Scientist: The target is a putative pre-16S rRNA nuclease from a Nitrospinota bacterium, possibly just one domain of it, and the binder is a 91-residue minibinder.

Target: MPRIMAIDFGLKQIGVAVSDPLGITAQGVTVIKHKNNKTTLREISQLIVNLGVVQVVLGNPIRFGGGAGTLQETVENFGKKLSDATGVKVVMVDERLTTLQAEKMLVSADVSRGKRREVIDKIAAQLLLQGYLDSLPKRQPGPTD

Starting binder: NERLRIMRRRLLRFLRRLLRGYRRLGPRYEIYVLQLQILIQRVEAAGEGDSSDEDALIVYVVLKTTAERLEQRLRRIQRRRRRRRRRRRRQ

Folding the sequences together gives this model.
């Protein structure tokens, strides 16, 4: 199964996850410190080549504290540049509810505030990718039973 | 970590219940049985070896969202099957 990558694009940090070879589970890869678009594009393009990625999923930036429509424009522009540089298909996906759920679970597990931020950025990309993989047709079921 | 151990046990119980539910649907749904078997293996592996508590927690949180989606799908399939049975009786 070709690999699918998910990117949780943030202003300061970018979470990256990739599907397992079976396309069943999402696995966290890294969190990239976002210094500038050129460096970030190069790093992600290299991961795409190294991991044999054929498709990228970008999270819709509906993190309520993000810069008003400009974050969404930045993410869309990054997706366009990534597609142009690598040839991979890029798809936008909504991640709102799973991020809130992950925060609650980390609080209940007594994860410190600073560590929660770090983990959530990594989990967000994984959650985004897992939801996308779960939505894909794995086999056409028969007529509706 | 006691909370982590409870999370693992509850998630495995949930996944195993879903596995039985999809098996009852028959061979057309075998891909979901296979998926659930893989998820169970991943949850079992996460609490072992050199895995950190954080790494295990991440696995449990992420795979619980998949389990919830699989449960929602199972319920939709079961509702459709009940509707088809009612139509057949009316004919």
């Amino acid at each position: 199964m070709p690999r699918i990558m998910a990117i949780d694009f943030g202003l300061k940090q970018i979470g990256v996850a990739v599907s397992d070879p079976l396309g069943i589970t999402a696995q966290g890869v890294t969190v990239i410190k976002h210094k500038n678009n050129k460096t970030t594009l190069r790093e992600i393009s290299q991961l795409i080549v190294n991991l044999g990625v054929v498709q990228v999923v970008l999270g819709n930036p509906i993190r309520f504290g993000g810069g008003a429509g400009t974050l969404q424009e930045t993410v869309e522009n990054f997706g366009k540049k990534l597609s142009d540089a690598t040839g991979v298909k890029v798809v936008m996906v909504d991640e709102r509810l799973t991020t809130l759920q992950a925060e609650k679970m980390l609080v209940s597990a007594d994860v410190s505030r600073g560590k929660r931020r770090e983990v959530i950025d990594k989990i967000a990309a994984q959650l985004l990718l897992q939801g996308y993989l779960d939505s894909l047709p794995k086999r056409q079921p028969g007529p509706t039973d | 970590n006691e909370r982590l151990r409870i999370m693992r046990r509850r998630l495995l119980r949930f996944l195993r219940r879903l596995l039985r539910g999809y098996r009852r649907l028959g061979p057309r749904y075998e891909i979901y049985v296979l998926q659930l078997q893989i998820l169970i293996q991943r949850v079992e592996a996460a609490g072992e070896g050199d895995s950190s508590d954080e790494d295990a927690l991440i696995v449990y949180v992420v795979l619980k969202t998949t389990a919830e989606r699989l449960e929602q799908r199972l319920r939709r399939i079961q509702r459709r099957r009940r509707r088809r049975r009612r139509r057949r009786r009316r004919q």

Where is the site?

Colleague: It covers a helical stretch of the target from T98 to S135, a loop around I24 and the C-terminal tail. Everything said here about structures and binding is computed, not measured.

Scientist: The first variant combines L63→I and K64→F in the binder's third helix. L63 grazes target T25 and Q130, and K64 rests on M105. True or false: predicted binding changes very little.

Colleague: False; it improves, and this becomes the incumbent. I63 has no steady contact, while F64 lies against M105. An aromatic ring plausibly suits methionine, but the two mutations are not separated here.

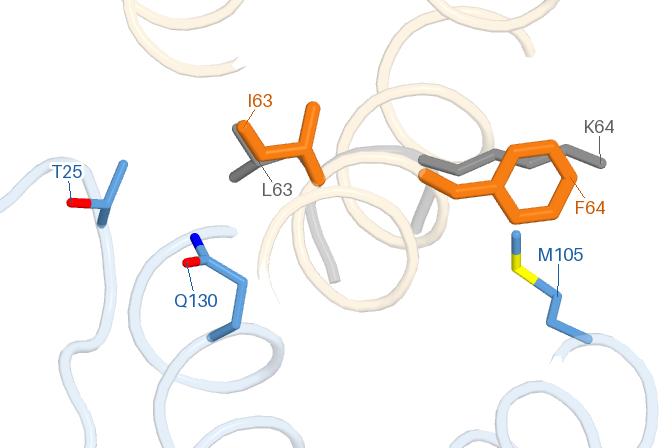
L63→I and K64→F near target T25, M105 and Q130, with old side chains gray, new ones orange and target residues blue. In every panel, a dashed line is a polar contact in that particular model; a bond that most other predictions lack is treated as absent in the text.

Scientist: Binder E54, in that helix, forms a salt bridge with target K122. Is it correct that E54→S outperforms the incumbent?

Colleague: Incorrect; it is predicted to underperform. Serine hydrogen-bonds to target K115, probably a poor substitute for a negative charge between two lysines.

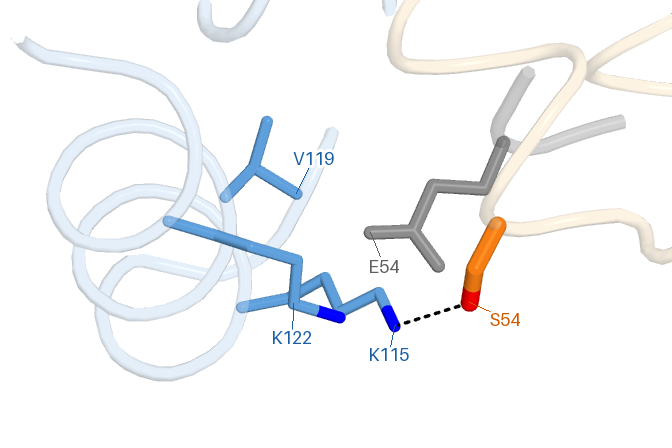
E54→S with target K115, V119 and K122.

Scientist: Y32, in the binder's second helix, lies against target K138. Does Y32→F hurt or help?

Colleague: Neither, by prediction, so tyrosine stays. Phenylalanine keeps the contact, suggesting the hydroxyl adds little here.

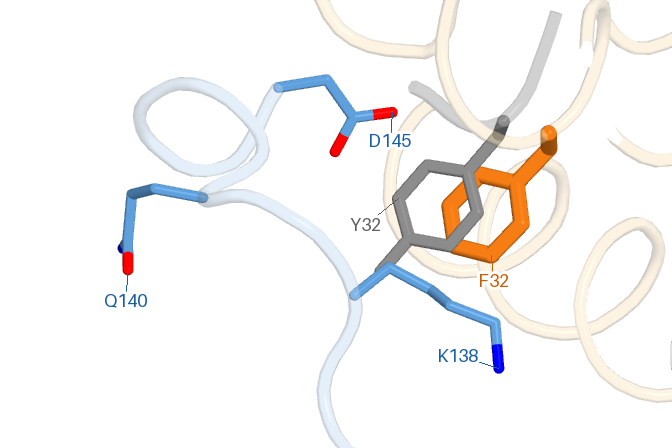
Y32→F with target K138, Q140 and D145.

Scientist: Binder R69, in the third helix, touches target G131 and forms a salt bridge with D134. Is the R69→Y variant a weaker or stronger partner?

Colleague: Far weaker, the prediction says. Tyrosine still touches D134 but cannot pair with its charge, which likely explains the loss.

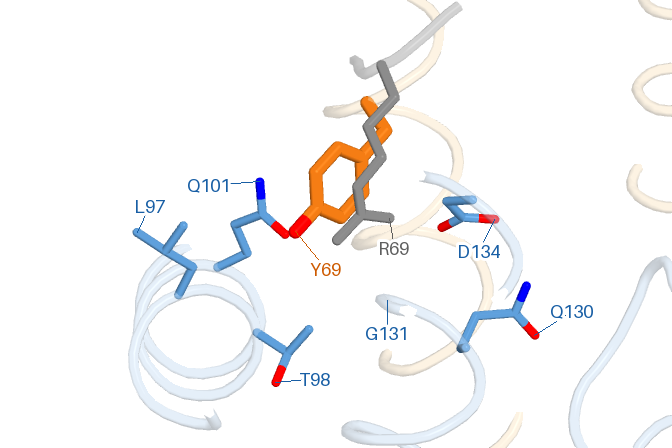
R69→Y with target residues including G131 and D134.

Scientist: Binder R3, in the first helix, touches target A109, and V62, in the third, sits against Q126 and Q130. Do R3→Q and V62→R together strengthen binding?

Colleague: No, predicted binding gets far weaker. The variant cannot be placed reliably on the target, so its contacts are unknown. Arginine may be too large for position 62, though either mutation could be responsible.

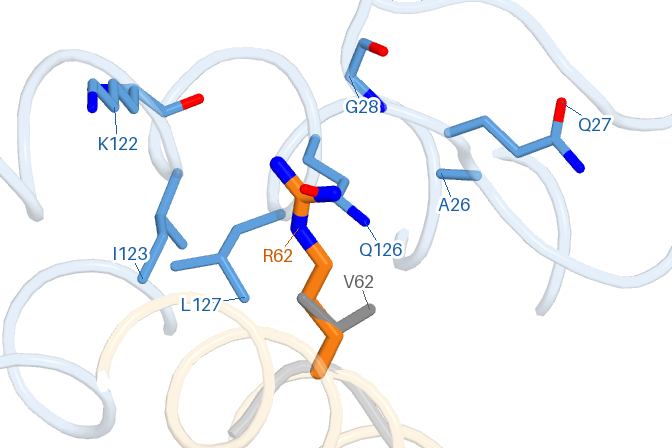
V62→R, overlaid on the incumbent's pose, with target residues including I123, Q126 and L127.

Scientist: Next, R3→V comes with T66→Y. Binder R3 touches A109, and T66, in the third helix, hydrogen-bonds to target Q130 and D134. True or false: the pair makes little difference.

Colleague: False; modelled binding deteriorates sharply. V3 still touches A109. Y66 leans on Q130 and bonds to the target's A26 backbone, giving up both original hydrogen bonds. That may be the cost, but the mutation is not isolated.

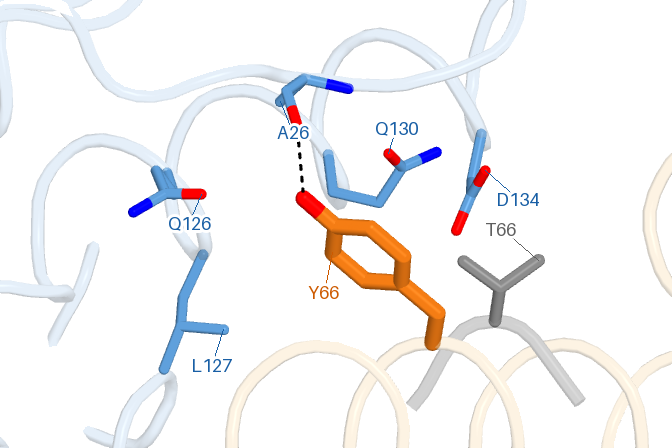
T66→Y with target residues including A26, Q130 and D134.

Scientist: Is it correct that V62→S alone, replacing the valine against target Q126 and Q130, beats the incumbent?

Colleague: Incorrect; it is predicted to fall far behind. Serine hydrogen-bonds to Q126, but binder T66 loses its bond to Q130. The spot borders target I123 and L127 and probably needs nonpolar bulk.

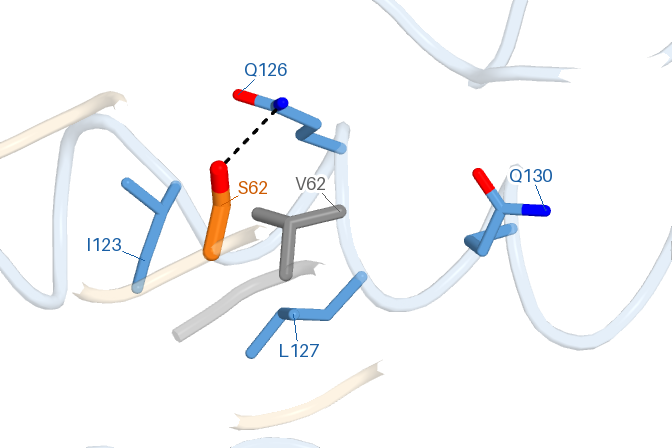
V62→S with target I123, Q126, L127 and Q130.

Scientist: Say whether R3→L with E54→D hurts or helps. The old residues meet target A109 and K122, respectively.

Colleague: It hurts predicted binding badly. L3 keeps the A109 contact, while D54 pairs with K115 instead of K122. Serine also lost K122, so glutamate's reach may matter, although R3→L could share the blame.

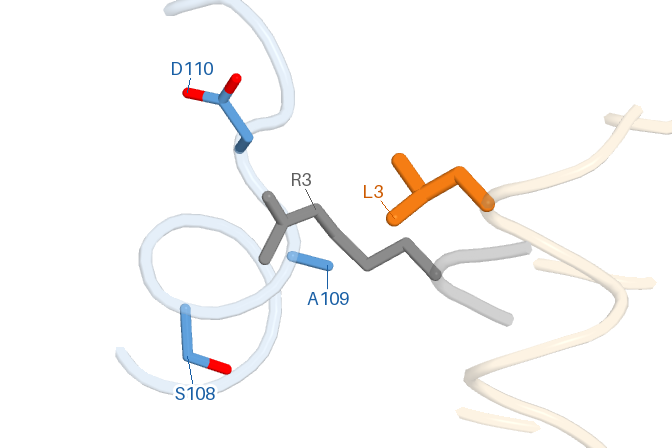
R3→L with target S108, A109 and D110.

Scientist: Is V62→I, at that same valine beside target Q126 and Q130, a weaker or stronger partner?

Colleague: Apparently neither in the prediction, so valine stays. Isoleucine keeps both contacts and adds I123 and L127. A branched nonpolar side chain seems to suffice, with no reward for the extra carbon.

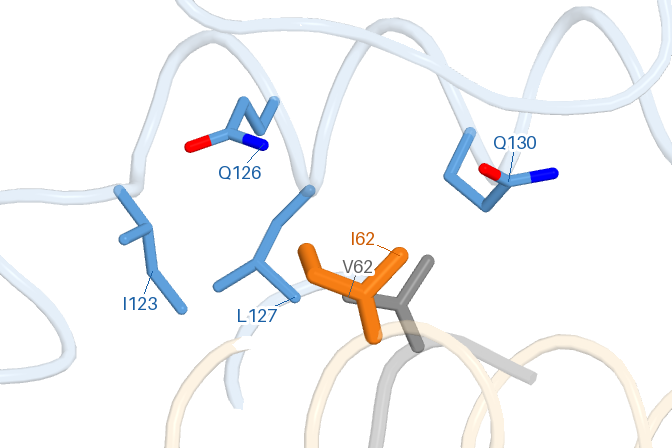
V62→I with target I123, Q126, L127 and Q130.

Scientist: The neighbouring binder residue, V61, rests on target A102. Does V61→I strengthen binding?

Colleague: No, computed binding stays about the same, and the incumbent stands. Isoleucine also reaches M105 and L106, so this nonpolar patch seems to have room for it without needing it.

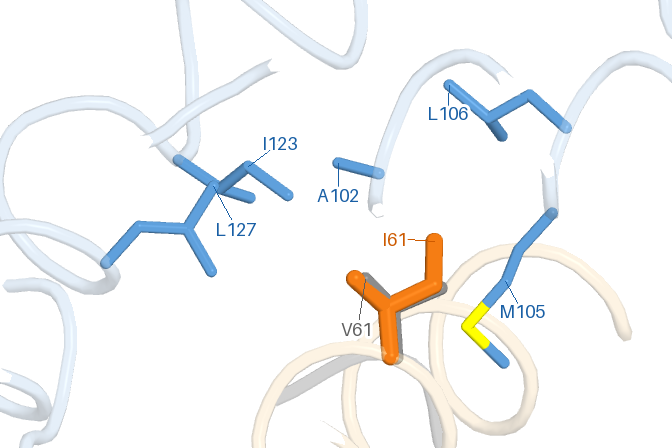
V61→I with target residues including A102, M105 and L106.

Scientist: Binder L57, a turn earlier, just brushes target L106. True or false: L57→V changes binding very little.

Colleague: False; predicted binding deteriorates. Valine brushes L106 too, so the contacts don't explain it. Its lower preference for helices might contribute.

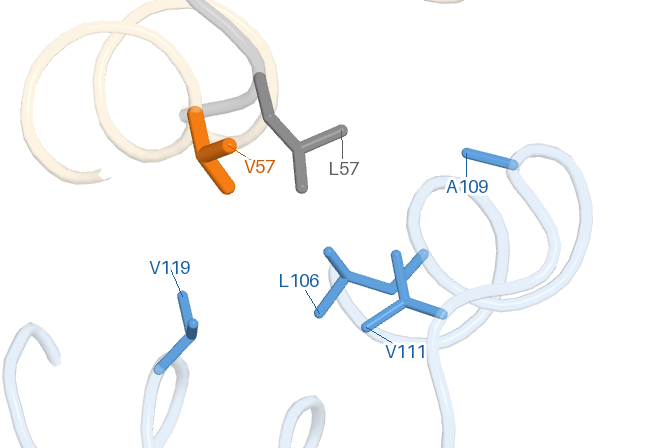
L57→V with target L106, A109, V111 and V119.

Scientist: R28, in a binder loop, skims target G142. Is it correct that R28→S does better than the incumbent?

Colleague: Incorrect; predicted performance is on par, and arginine stays. Serine skims G142 as well, so this side chain probably matters little.

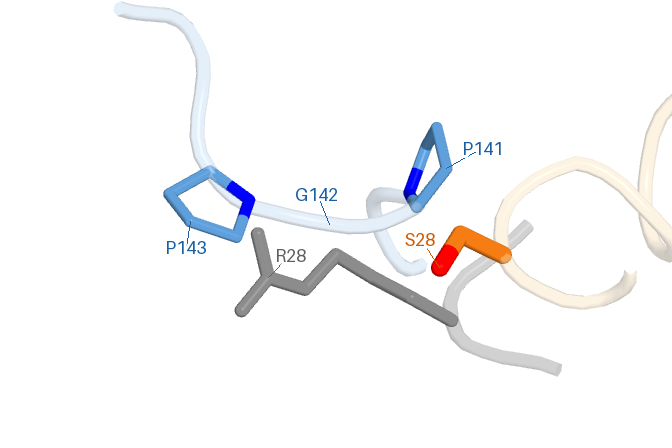
R28→S with target P141, G142 and P143.

Scientist: R42, in the binder's second helix, forms a salt bridge with target D20 and both touches and hydrogen-bonds to T25. Does R42→K hurt or help?

Colleague: It helps in the prediction, and lysine is carried forward. K42 only rests against T25. The contacts don't explain the gain, but the salt bridge appears dispensable.

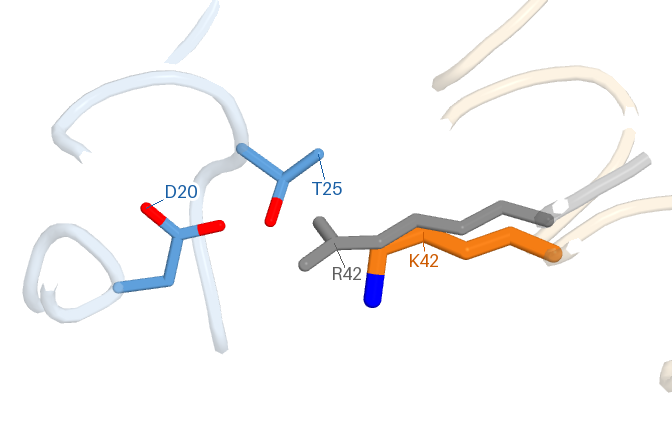
R42→K with target D20 and T25.

Scientist: Now Q35→R comes with L70→Y. Binder Q35, in the second helix, lies on target I24, while L70, in the third, has no steady contact. Weaker or stronger?

Colleague: Stronger, the model suggests, and both join the incumbent. R35 lies along I24 and K138, despite sharing the lysine's charge, and Y70 grazes D134 and K138. Binder R3 loses its hold on A109. Extra coverage near the target's tail may help, but neither mutation can be credited alone.

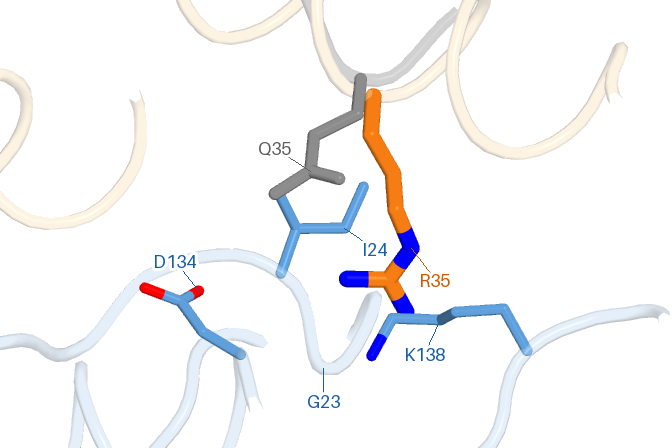
Q35→R with target G23, I24, D134 and K138.

Scientist: Binder T66 still hydrogen-bonds to target Q130 and D134. Does T66→V strengthen binding?

Colleague: No, it is expected to get far weaker. Valine touches Q130 but makes neither bond. Since it has nearly threonine's shape, the hydroxyl is probably what counts. Tyrosine carries one too, but evidently too far out.

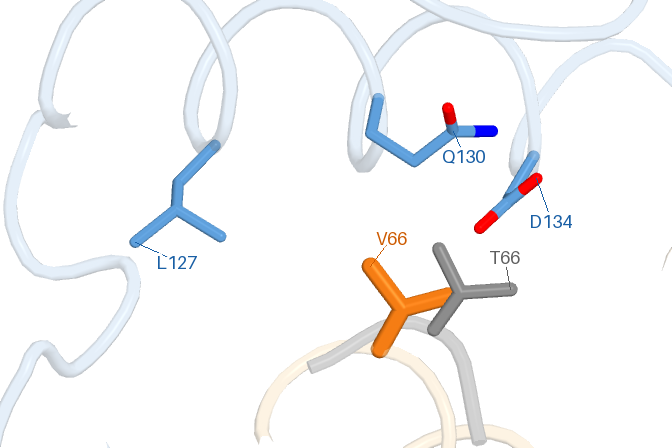
T66→V with target L127, Q130 and D134.

Scientist: Binder I63 has no steady contact with the target. True or false: I63→L, restoring the starting residue, changes little.

Colleague: False; predicted binding improves, and leucine is kept. It only grazes Q130, but binder R3 regains A109, the backbone of R28 bonds to target Q140, and R35 moves off K138. The benefit may be indirect, through how the helices settle. It also hints that K64→F drove the first gain, although the background has since changed.

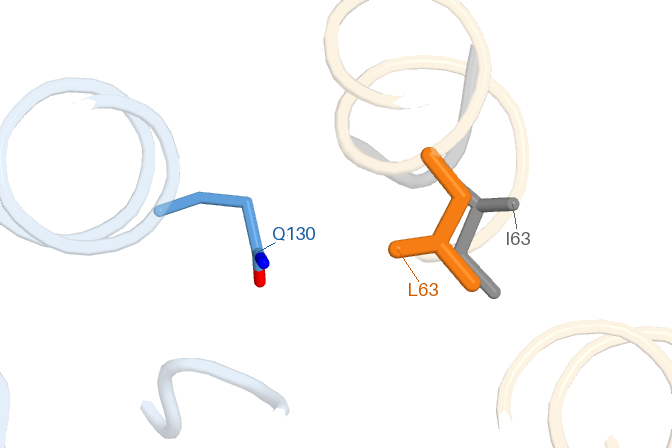
I63→L with target Q130.

Scientist: Which design is best overall?

Colleague: That last variant, which differs from the start by Q35→R, R42→K, K64→F and L70→Y. It is predicted to bind far better than the start, and its interface is modelled with confidence.

Final binder: NERLRIMRRRLLRFLRRLLRGYRRLGPRYEIYVLRLQILIQKVEAAGEGDSSDEDALIVYVVLFTTAERYEQRLRRIQRRRRRRRRRRRRQ

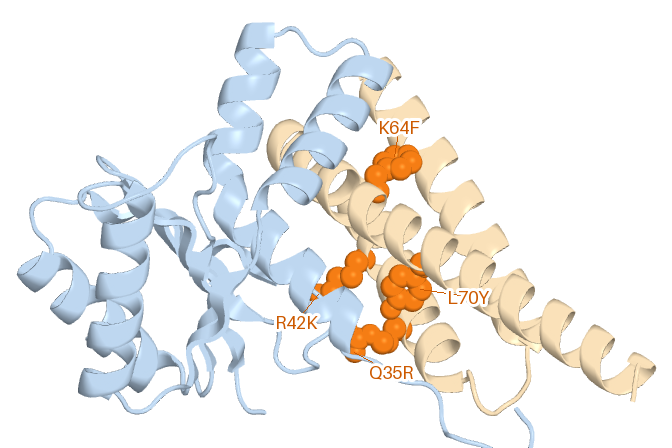
The final complex, with the target pale blue, the binder pale orange and the side chains that differ from the start as orange spheres.

Scientist: So what does this target want from a binder?

Colleague: The predictions favor a third helix that is nonpolar along the middle of the interface, with polar anchors at either end. Leucine at 57, valine or isoleucine at 61 and 62, and phenylalanine at 64 cover target A102, M105, L106 and the surface around L127. At one end, glutamate at 54 reaches K115 and K122. At the other, threonine at 66 and arginine at 69 hold D134.

In the second helix, they favor lysine at 42 against T25 and accept either tyrosine or phenylalanine at 32 against K138. Arginine at 35 and tyrosine at 70 are supported only as a pair, and leucine is preferred at 63.

They disfavor serine at 54 or 62, valine at 57 or 66, and tyrosine at 69. Aspartate at 54, arginine at 62, tyrosine at 66 and replacements of R3 are suspect, but appear only in pairs. Extra contacts alone do not promise better predicted binding, so keep the hydroxyl at 66 and the charges at 54 and 69 before adding bulk.